# Side-chain substitutions in a nanobody against bacterial single-stranded DNA-binding protein

The starting design was a nanobody modelled against a bacterial single-stranded DNA-binding protein, mainly on its β-strands. None of these binders was made or assayed, so every structure and binding effect is a prediction.

Target sequence: MNSVSLTGYLVANIESTEKGFVNFLLIAPRSASPGGTPRTDAIPCSCSGSEAAFAKAYLKKGSNIKVTGSIRVYGKEWCVNVNKISIGT

Starting nanobody: QVQLVESGGGLVQAGGSLRLSCAVSGRTSIFAAEGWFRQAPGKEREFVATIRGLGGSTLYADSVKGRFTISRDTAKNMVFLQMNSLKIEDTALYYCAVLDFFFGYDNRDESNYDYWGQGTQVTVSS

Folding the sequences together gives this model.
């Protein structure tokens, strides 16, 4: 099984490519350390097809979203291959 | 729209060094690859090196491994090719190129690259 489910927010607008992919960094908050500053992870995400069209239409800097998908790896590089985006859920 | 401008080419003696620069204007994807290709007179254009993704992983043609180093400065939108121990057979027109989304595409294959510069000439003399 290769399955990922994440919630987070965008700090920059999405990126469209010539090959029809839409890319973004999802900022996923982590639990704060006791007495410490909250930390986040910047998760590289990519989508295509209908999810790319959805992202172009609705996602912008500041959007809060849930993504589901899988980990895609190429050499030492990786991303979440997103197959579903949900706003505010 | 992405535009690429190479510079730093010139005449150099065998065993010498040159550093090529590529200024990248416009926005590229966080999953883009930047590459260098070269074409010697009468030959097909060939892959030299690529750097890709957020991690900056690299690939080199066997003929340049250990002598050439690709790098980038993302703050300045620059890609570089440091060429050391130059040989006469390195004489070519050197092109900078961008592949917008490198996952699942052969990064050594020029047909996968979406944007190209005009090229800068490197001539290695004996």
């Amino acid at each position: 099984m290769n399955s990922v489910s994440l919630t987070g927010y965008l700090v920059a607008n999405i990126e469209s490519t010539e090959k029809g992919f839409v890319n973004f960094l999802l900022i996923a908050p982590r639990s704060a350390s006791p007495g410490g500053t909250p930390r986040t992870d910047a998760i590289p995400c990519s989508c295509s097809g209908s999810e790319a069209a959805f992202a172009k239409a609705y996602l912008k800097k500041g959007s809060n979203i849930k993504v589901t998908g899988s980990i895609r790896v190429y050499g030492k590089e990786w991303c979440v291959n997103v197959n579903k985006i949900s706003i505010g859920t | 729209q992405v535009q690429l401008v190479e510079s730093g080419g010139g005449l150099v003696q065998a065993g010498g060094s040159l550093r090529l620069s590529c200024a990248v204007s416009g926005r590229t994807s966080i999953f883009a690859a930047e590459g260098w290709f070269r074409q010697a007179p009468g030959k097909e254009r060939e892959f030299v090196a690529t750097i890709r993704g957020l991690g900056g992983s690299t690939l080199y043609a066997d003929s340049v491994k250990g002598r050439f180093t690709i790098s980038r400065d993302t703050a300045k939108n620059m890609v570089f090719l440091q060429m050391n121990s130059l040989k006469i057979e390195d004489t070519a027109l050197y092109y900078c190129a961008v592949l917008d989304f490198f996952f699942g595409y052969d990064n050594r294959d020029e047909s996968n690259y979406d944007y190209w510069g005009q090229g800068t000439q490197v001539t290695v003399s004996s």

Numbering runs sequentially along each chain, not by an antibody scheme. Residues belong to the nanobody unless labelled as the target's.

In CDR1, I30 and F31 lay against the strands around target N23 and C79. CDR2 hydrogen-bonded to target E77. CDR3 placed F103 against target R72, V73, Y74, E77, W78 and C79, and made polar contacts with the target loop at E18 and K19. Each variant was compared with the template, the best design up to that point.

## R52S/F101W/Y105D

R52 in CDR2 grazed target Y74 and E77. In CDR3, F101 rested on target F21 and S46, while Y105 touched target K19 and hydrogen-bonded to Y74 through the backbone. The variant underperformed in silico. It could not be placed reliably, leaving the cause unclear.

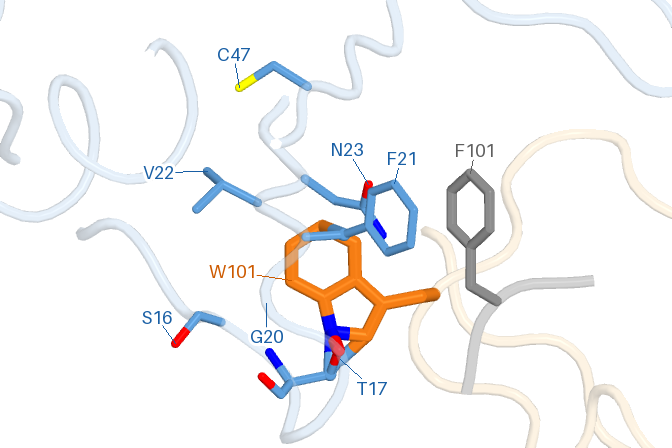
F101W near target T17, F21 and N23, with the old side chain gray, the new one orange and target residues blue. The close-ups each come from a single predicted structure, whose polar contacts are dashed; the text counts only contacts that most of the models share.

## S57I/F103L/D114G

S57 in CDR2 hydrogen-bonded to target E77, F103 covered the target's R72–C79 patch, and D114 in CDR3 formed a salt bridge with target K19. The result was a predicted loss, with no dependable binding mode. Removing a hydroxyl, a ring or a charge could each have contributed.

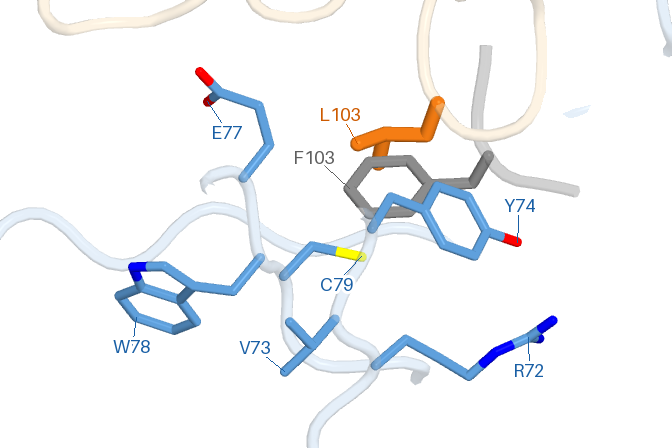
F103L among target R72, Y74, W78 and C79.

## G55H/F103Y/D114K

G55 in CDR2 made a backbone hydrogen bond to target E77, while F103 and D114 held the contacts just described. The modelled interaction got weaker and its geometry uncertain. A lysine facing target K19 may have been repelled, although that substitution was not isolated.

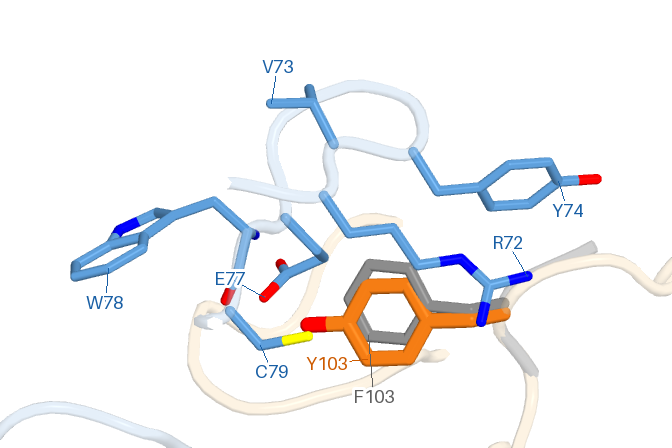
F103Y laid onto the template's pose, beside target R72, Y74 and W78.

## R52I/F101M/N107D

R52 and the CDR3 residue N107 only brushed target Y74, and F101 lay on target F21 and S46. This combination was predicted to bind more tightly and became the template. I52 settled against target Y74 and E77, M101 kept target F21, and D107 both touched and hydrogen-bonded to target Y74. Closer engagement of that tyrosine probably outweighed the backbone hydrogen bonds lost at S57 and Y105.

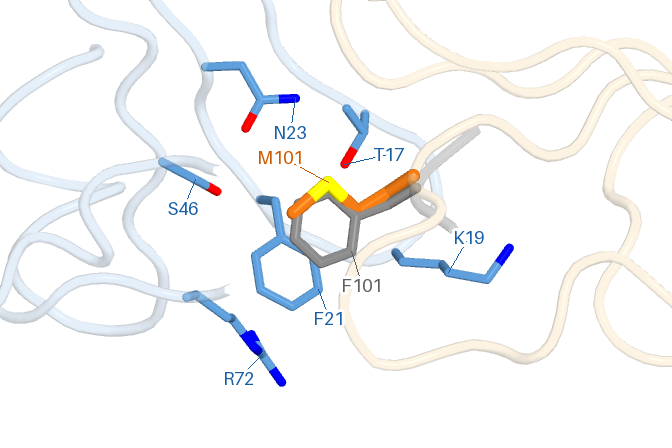
F101M near target T17, F21 and S46.

## S57E/D100T/F103Y

S57 still bonded to target E77, and F103 kept its broad patch. D100 in CDR3 touched target T17 and hydrogen-bonded to the backbone of E18. A large predicted loss followed, and no trustworthy pose emerged. Glutamate beside target E77 was a plausible liability, as was the tyrosine hydroxyl added to a closely fitted ring.

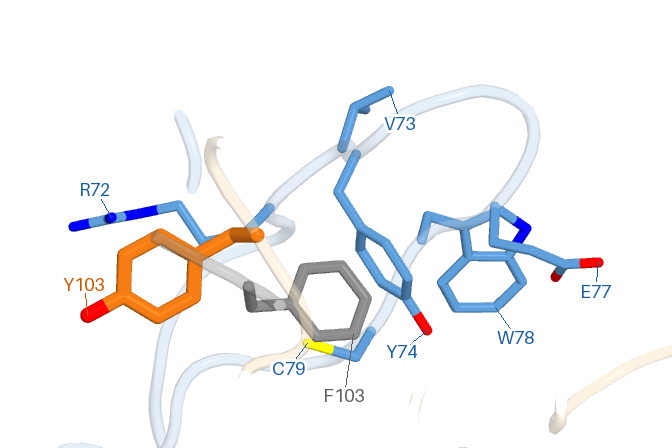
F103Y against target V73, Y74, W78 and C79.

## I52H/G104E

I52 leaned on target Y74 and E77, whereas G104 in CDR3 scarcely reached target R72. The pair was predicted to destabilize the complex. Yet H52 added a hydrogen bond to target E77, and E104 formed a salt bridge with target R72. D100 and D107 lost backbone-mediated hydrogen bonds, suggesting that the new contacts came at the expense of CDR3's fit.

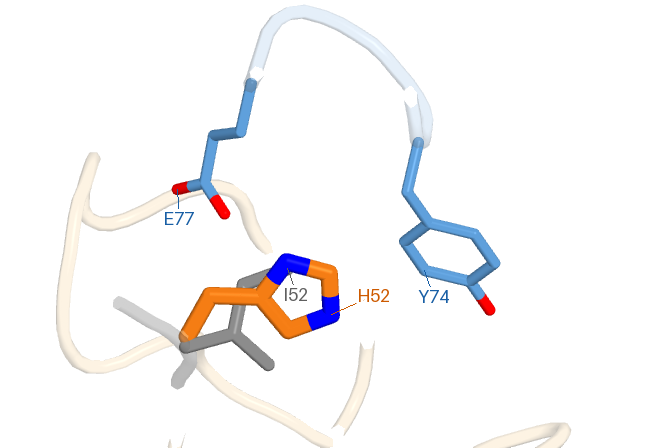
I52H beside target Y74 and E77.

## S29N/D100R

S29 in CDR1 hydrogen-bonded to target E15 and N23, and D100 sat against target T17 and E18. The variant was predicted to bind far more weakly, with its placement unresolved. Arginine might seem suited to a nearby glutamate, but D100 had bonded to that residue's backbone, a role a long cation probably could not fill.

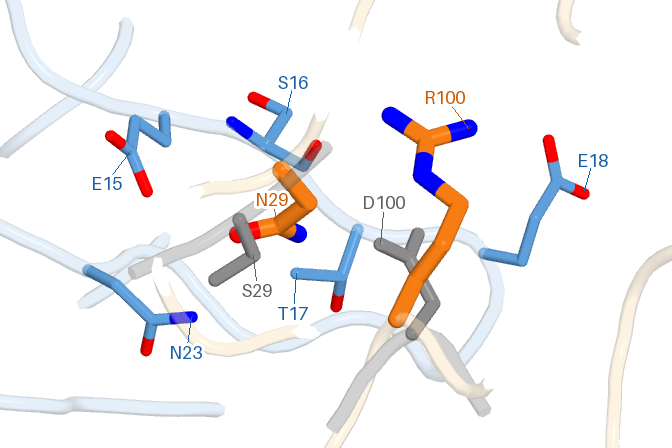
D100R and S29N laid onto the template's pose, near target E15, T17, E18 and N23.

## F31Q/D106F

F31 covered target N23, P44, C45, S46 and C79, while D106 in CDR3 was marginally in contact with target Y74. These substitutions underperformed badly in silico and yielded no credible complex. A polar amide may have suited the surface around target P44 and C79 poorly.

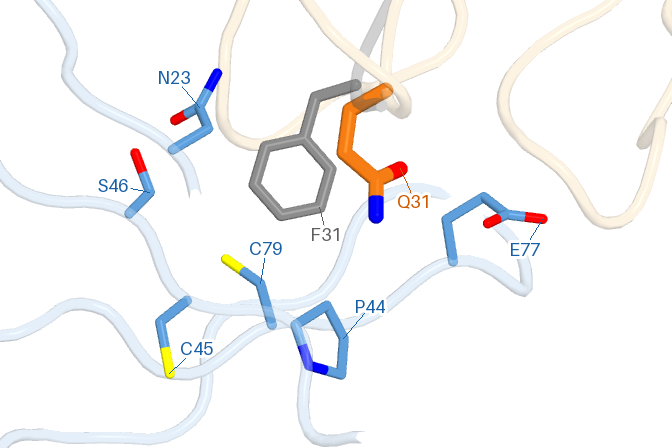
F31Q laid onto the template's pose, near target N23, P44 and C79.

## F31Y/G53S/G56N

F31 occupied the same site, and the CDR2 glycines G53 and G56 skirted target E77. The modelled interaction became much weaker, without a settled pose. The added hydroxyl may have fitted badly, or the loop may have needed glycine's backbone freedom.

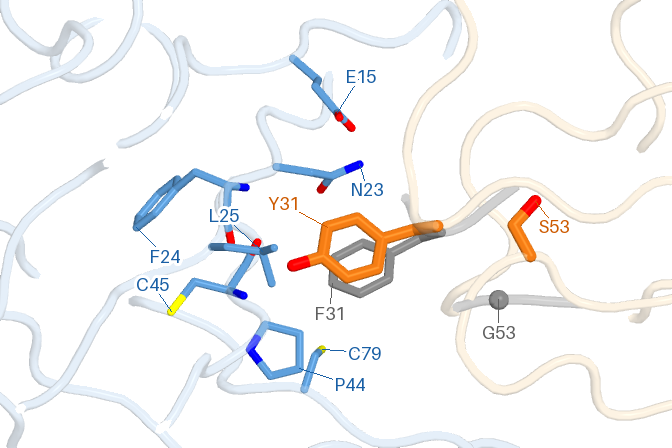
F31Y and G53S laid onto the template's pose, near target N23, L25, P44 and C79.

## L54W/D114H

L54 in CDR2 lightly touched target L25 and E77. D114 contacted target E18 and paired with K19. The outcome was a predicted loss. W54 reached target L25 and H114 stayed against the target loop, but the salt bridge disappeared, as did D107's backbone bond to target Y74. The extra hydrophobic contact apparently did not compensate.

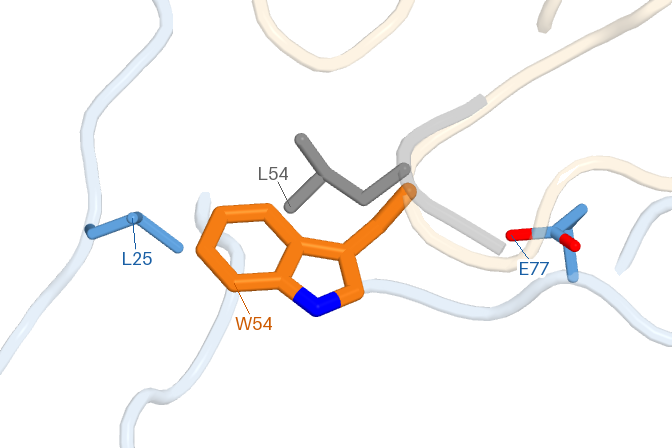
L54W near target L25 and E77.

## F31Y/G55L/S57G

F31 lay over target P44 and C79, G55 now made only slight contact with target E77, and S57 hydrogen-bonded to that glutamate. The changes were predicted to destabilize the complex severely, and no reliable structure resulted. Tyrosine at position 31 again came under suspicion, alongside removal of the serine hydroxyl.

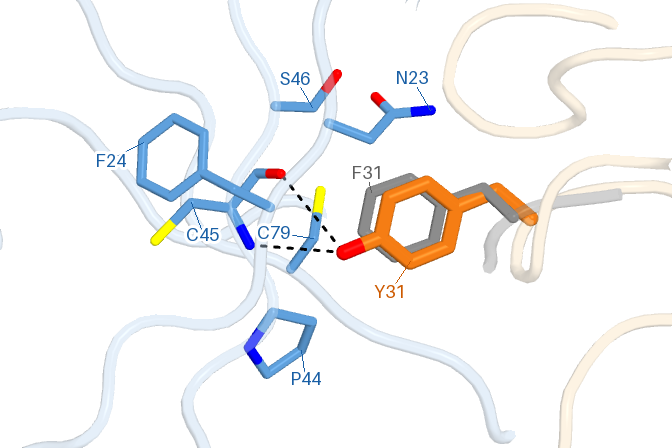
F31Y among target N23, P44, S46 and C79.

## F31L/G55L

F31 spanned the target surface from N23 to C79, and G55 hardly met target E77. This variant outperformed the template in silico and replaced it. L31 retained only target N23 and C79, but L55 lay against target K76 and E77, and backbone hydrogen bonds to that glutamate returned at positions 55–57. A better-seated CDR2 was a likely reason. G55L alone therefore seemed unlikely to explain the preceding loss.

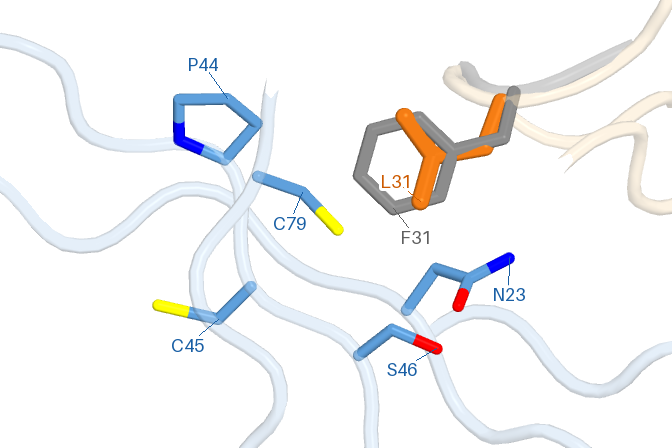
F31L near target N23, P44 and C79.

## I52K/F102L

I52 and the CDR3 residue F102 both rested on target Y74 and E77. Changing them gave a predicted gain, and both substitutions were carried forward. K52 kept both contacts, L102 kept only target Y74, and S29 and D107 regained hydrogen bonds to target E15 and Y74, respectively. Lysine's charge may have complemented target E77, although no salt bridge appeared.

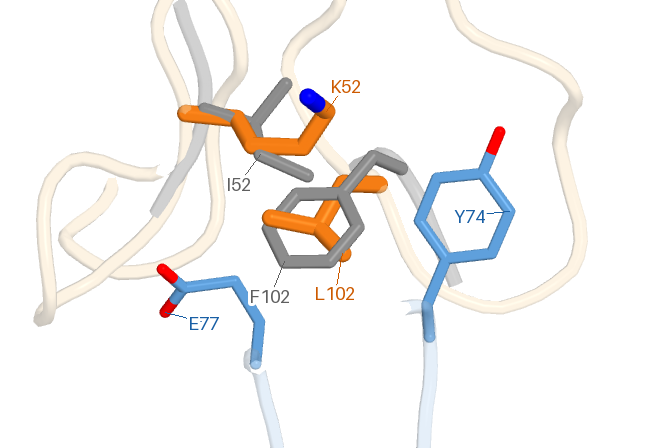
I52K and F102L beside target Y74 and E77.

## S29K/K52I

S29 hydrogen-bonded to target E15 and N23, and K52 lay along target Y74 and E77. Predicted binding weakened sharply, and the pose became uncertain. Isoleucine had served at position 52 alongside F102, so it may have been less suitable alongside L102.

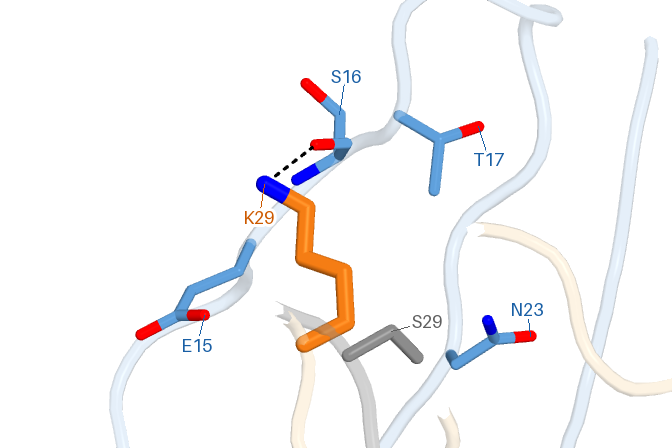
S29K near target E15, S16 and N23.

## S29K/E34T/L102F

S29 held the same bonds, E34 in CDR1 had no persistent target contact, and L102 touched target Y74. The set was predicted to stabilize the complex and became the template. K29 lay against target E15 and hydrogen-bonded to the backbone of S16, while F102 recovered target E77 and T34 stayed out of contact. Lysine evidently could fit at position 29 in this setting, though no single substitution could be credited.

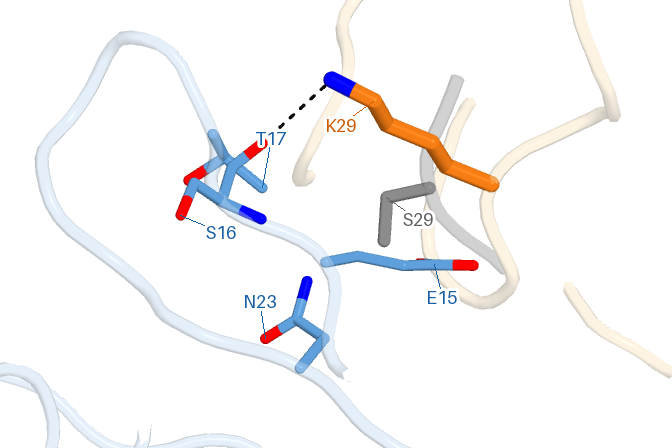
S29K alongside target E15, S16 and T17.

## L99G/F103L

L99 in CDR3 made a glancing contact with target K19, and F103 still covered the R72–C79 patch of the target. The variant suffered a large predicted loss and could not be positioned with confidence. Leucine probably covered less of the patch, and glycine may have loosened the loop.

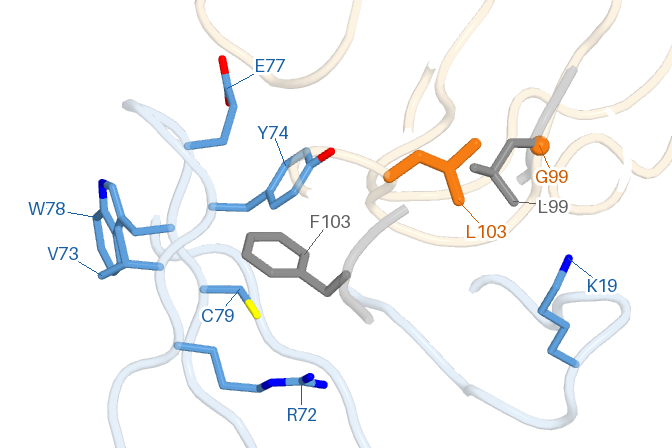
F103L and L99G laid onto the template's pose, near target K19, R72, Y74 and W78.

## The final design and what the target favors

The best design came from the S29K/E34T/L102F variant. Relative to the start, it carried S29K/F31L/E34T/R52K/G55L/F101M/N107D, had a confidently modelled interface and was predicted to bind far more tightly.

Final nanobody: QVQLVESGGGLVQAGGSLRLSCAVSGRTKILAATGWFRQAPGKEREFVATIKGLLGSTLYADSVKGRFTISRDTAKNMVFLQMNSLKIEDTALYYCAVLDMFFGYDDRDESNYDYWGQGTQVTVSS

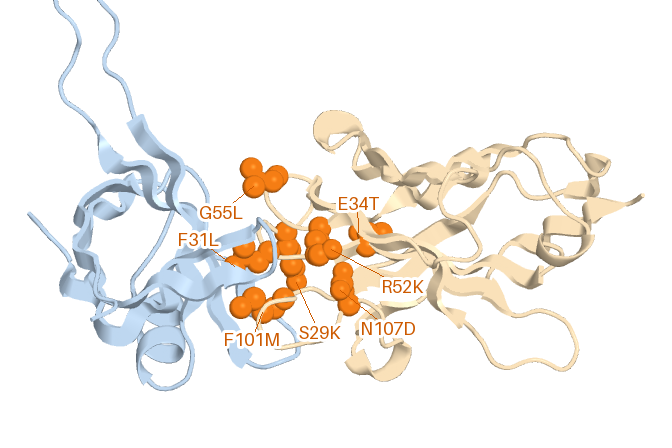
The final complex, with the target pale blue, the nanobody pale orange and side chains that differ from the start as orange spheres.

The predictions favored nonpolar side chains on the target's strands: F103 on the R72–C79 patch, I30 and L31 around target N23, and M101 on target F21. They favored surrounding target Y74 with K52, F102 and D107, and holding target E77 through the CDR2 backbone, L55 and the S57 hydroxyl. At the edges, K29 suited target E15 and S16, D100 bonded to the backbone of target E18, and D114 paired with target K19.

The predictions argued against polar side chains at position 31 and against replacing S57, D100, F103 or D114. Every such variant underperformed in silico, but each carried other substitutions too, so these preferences remained inferences.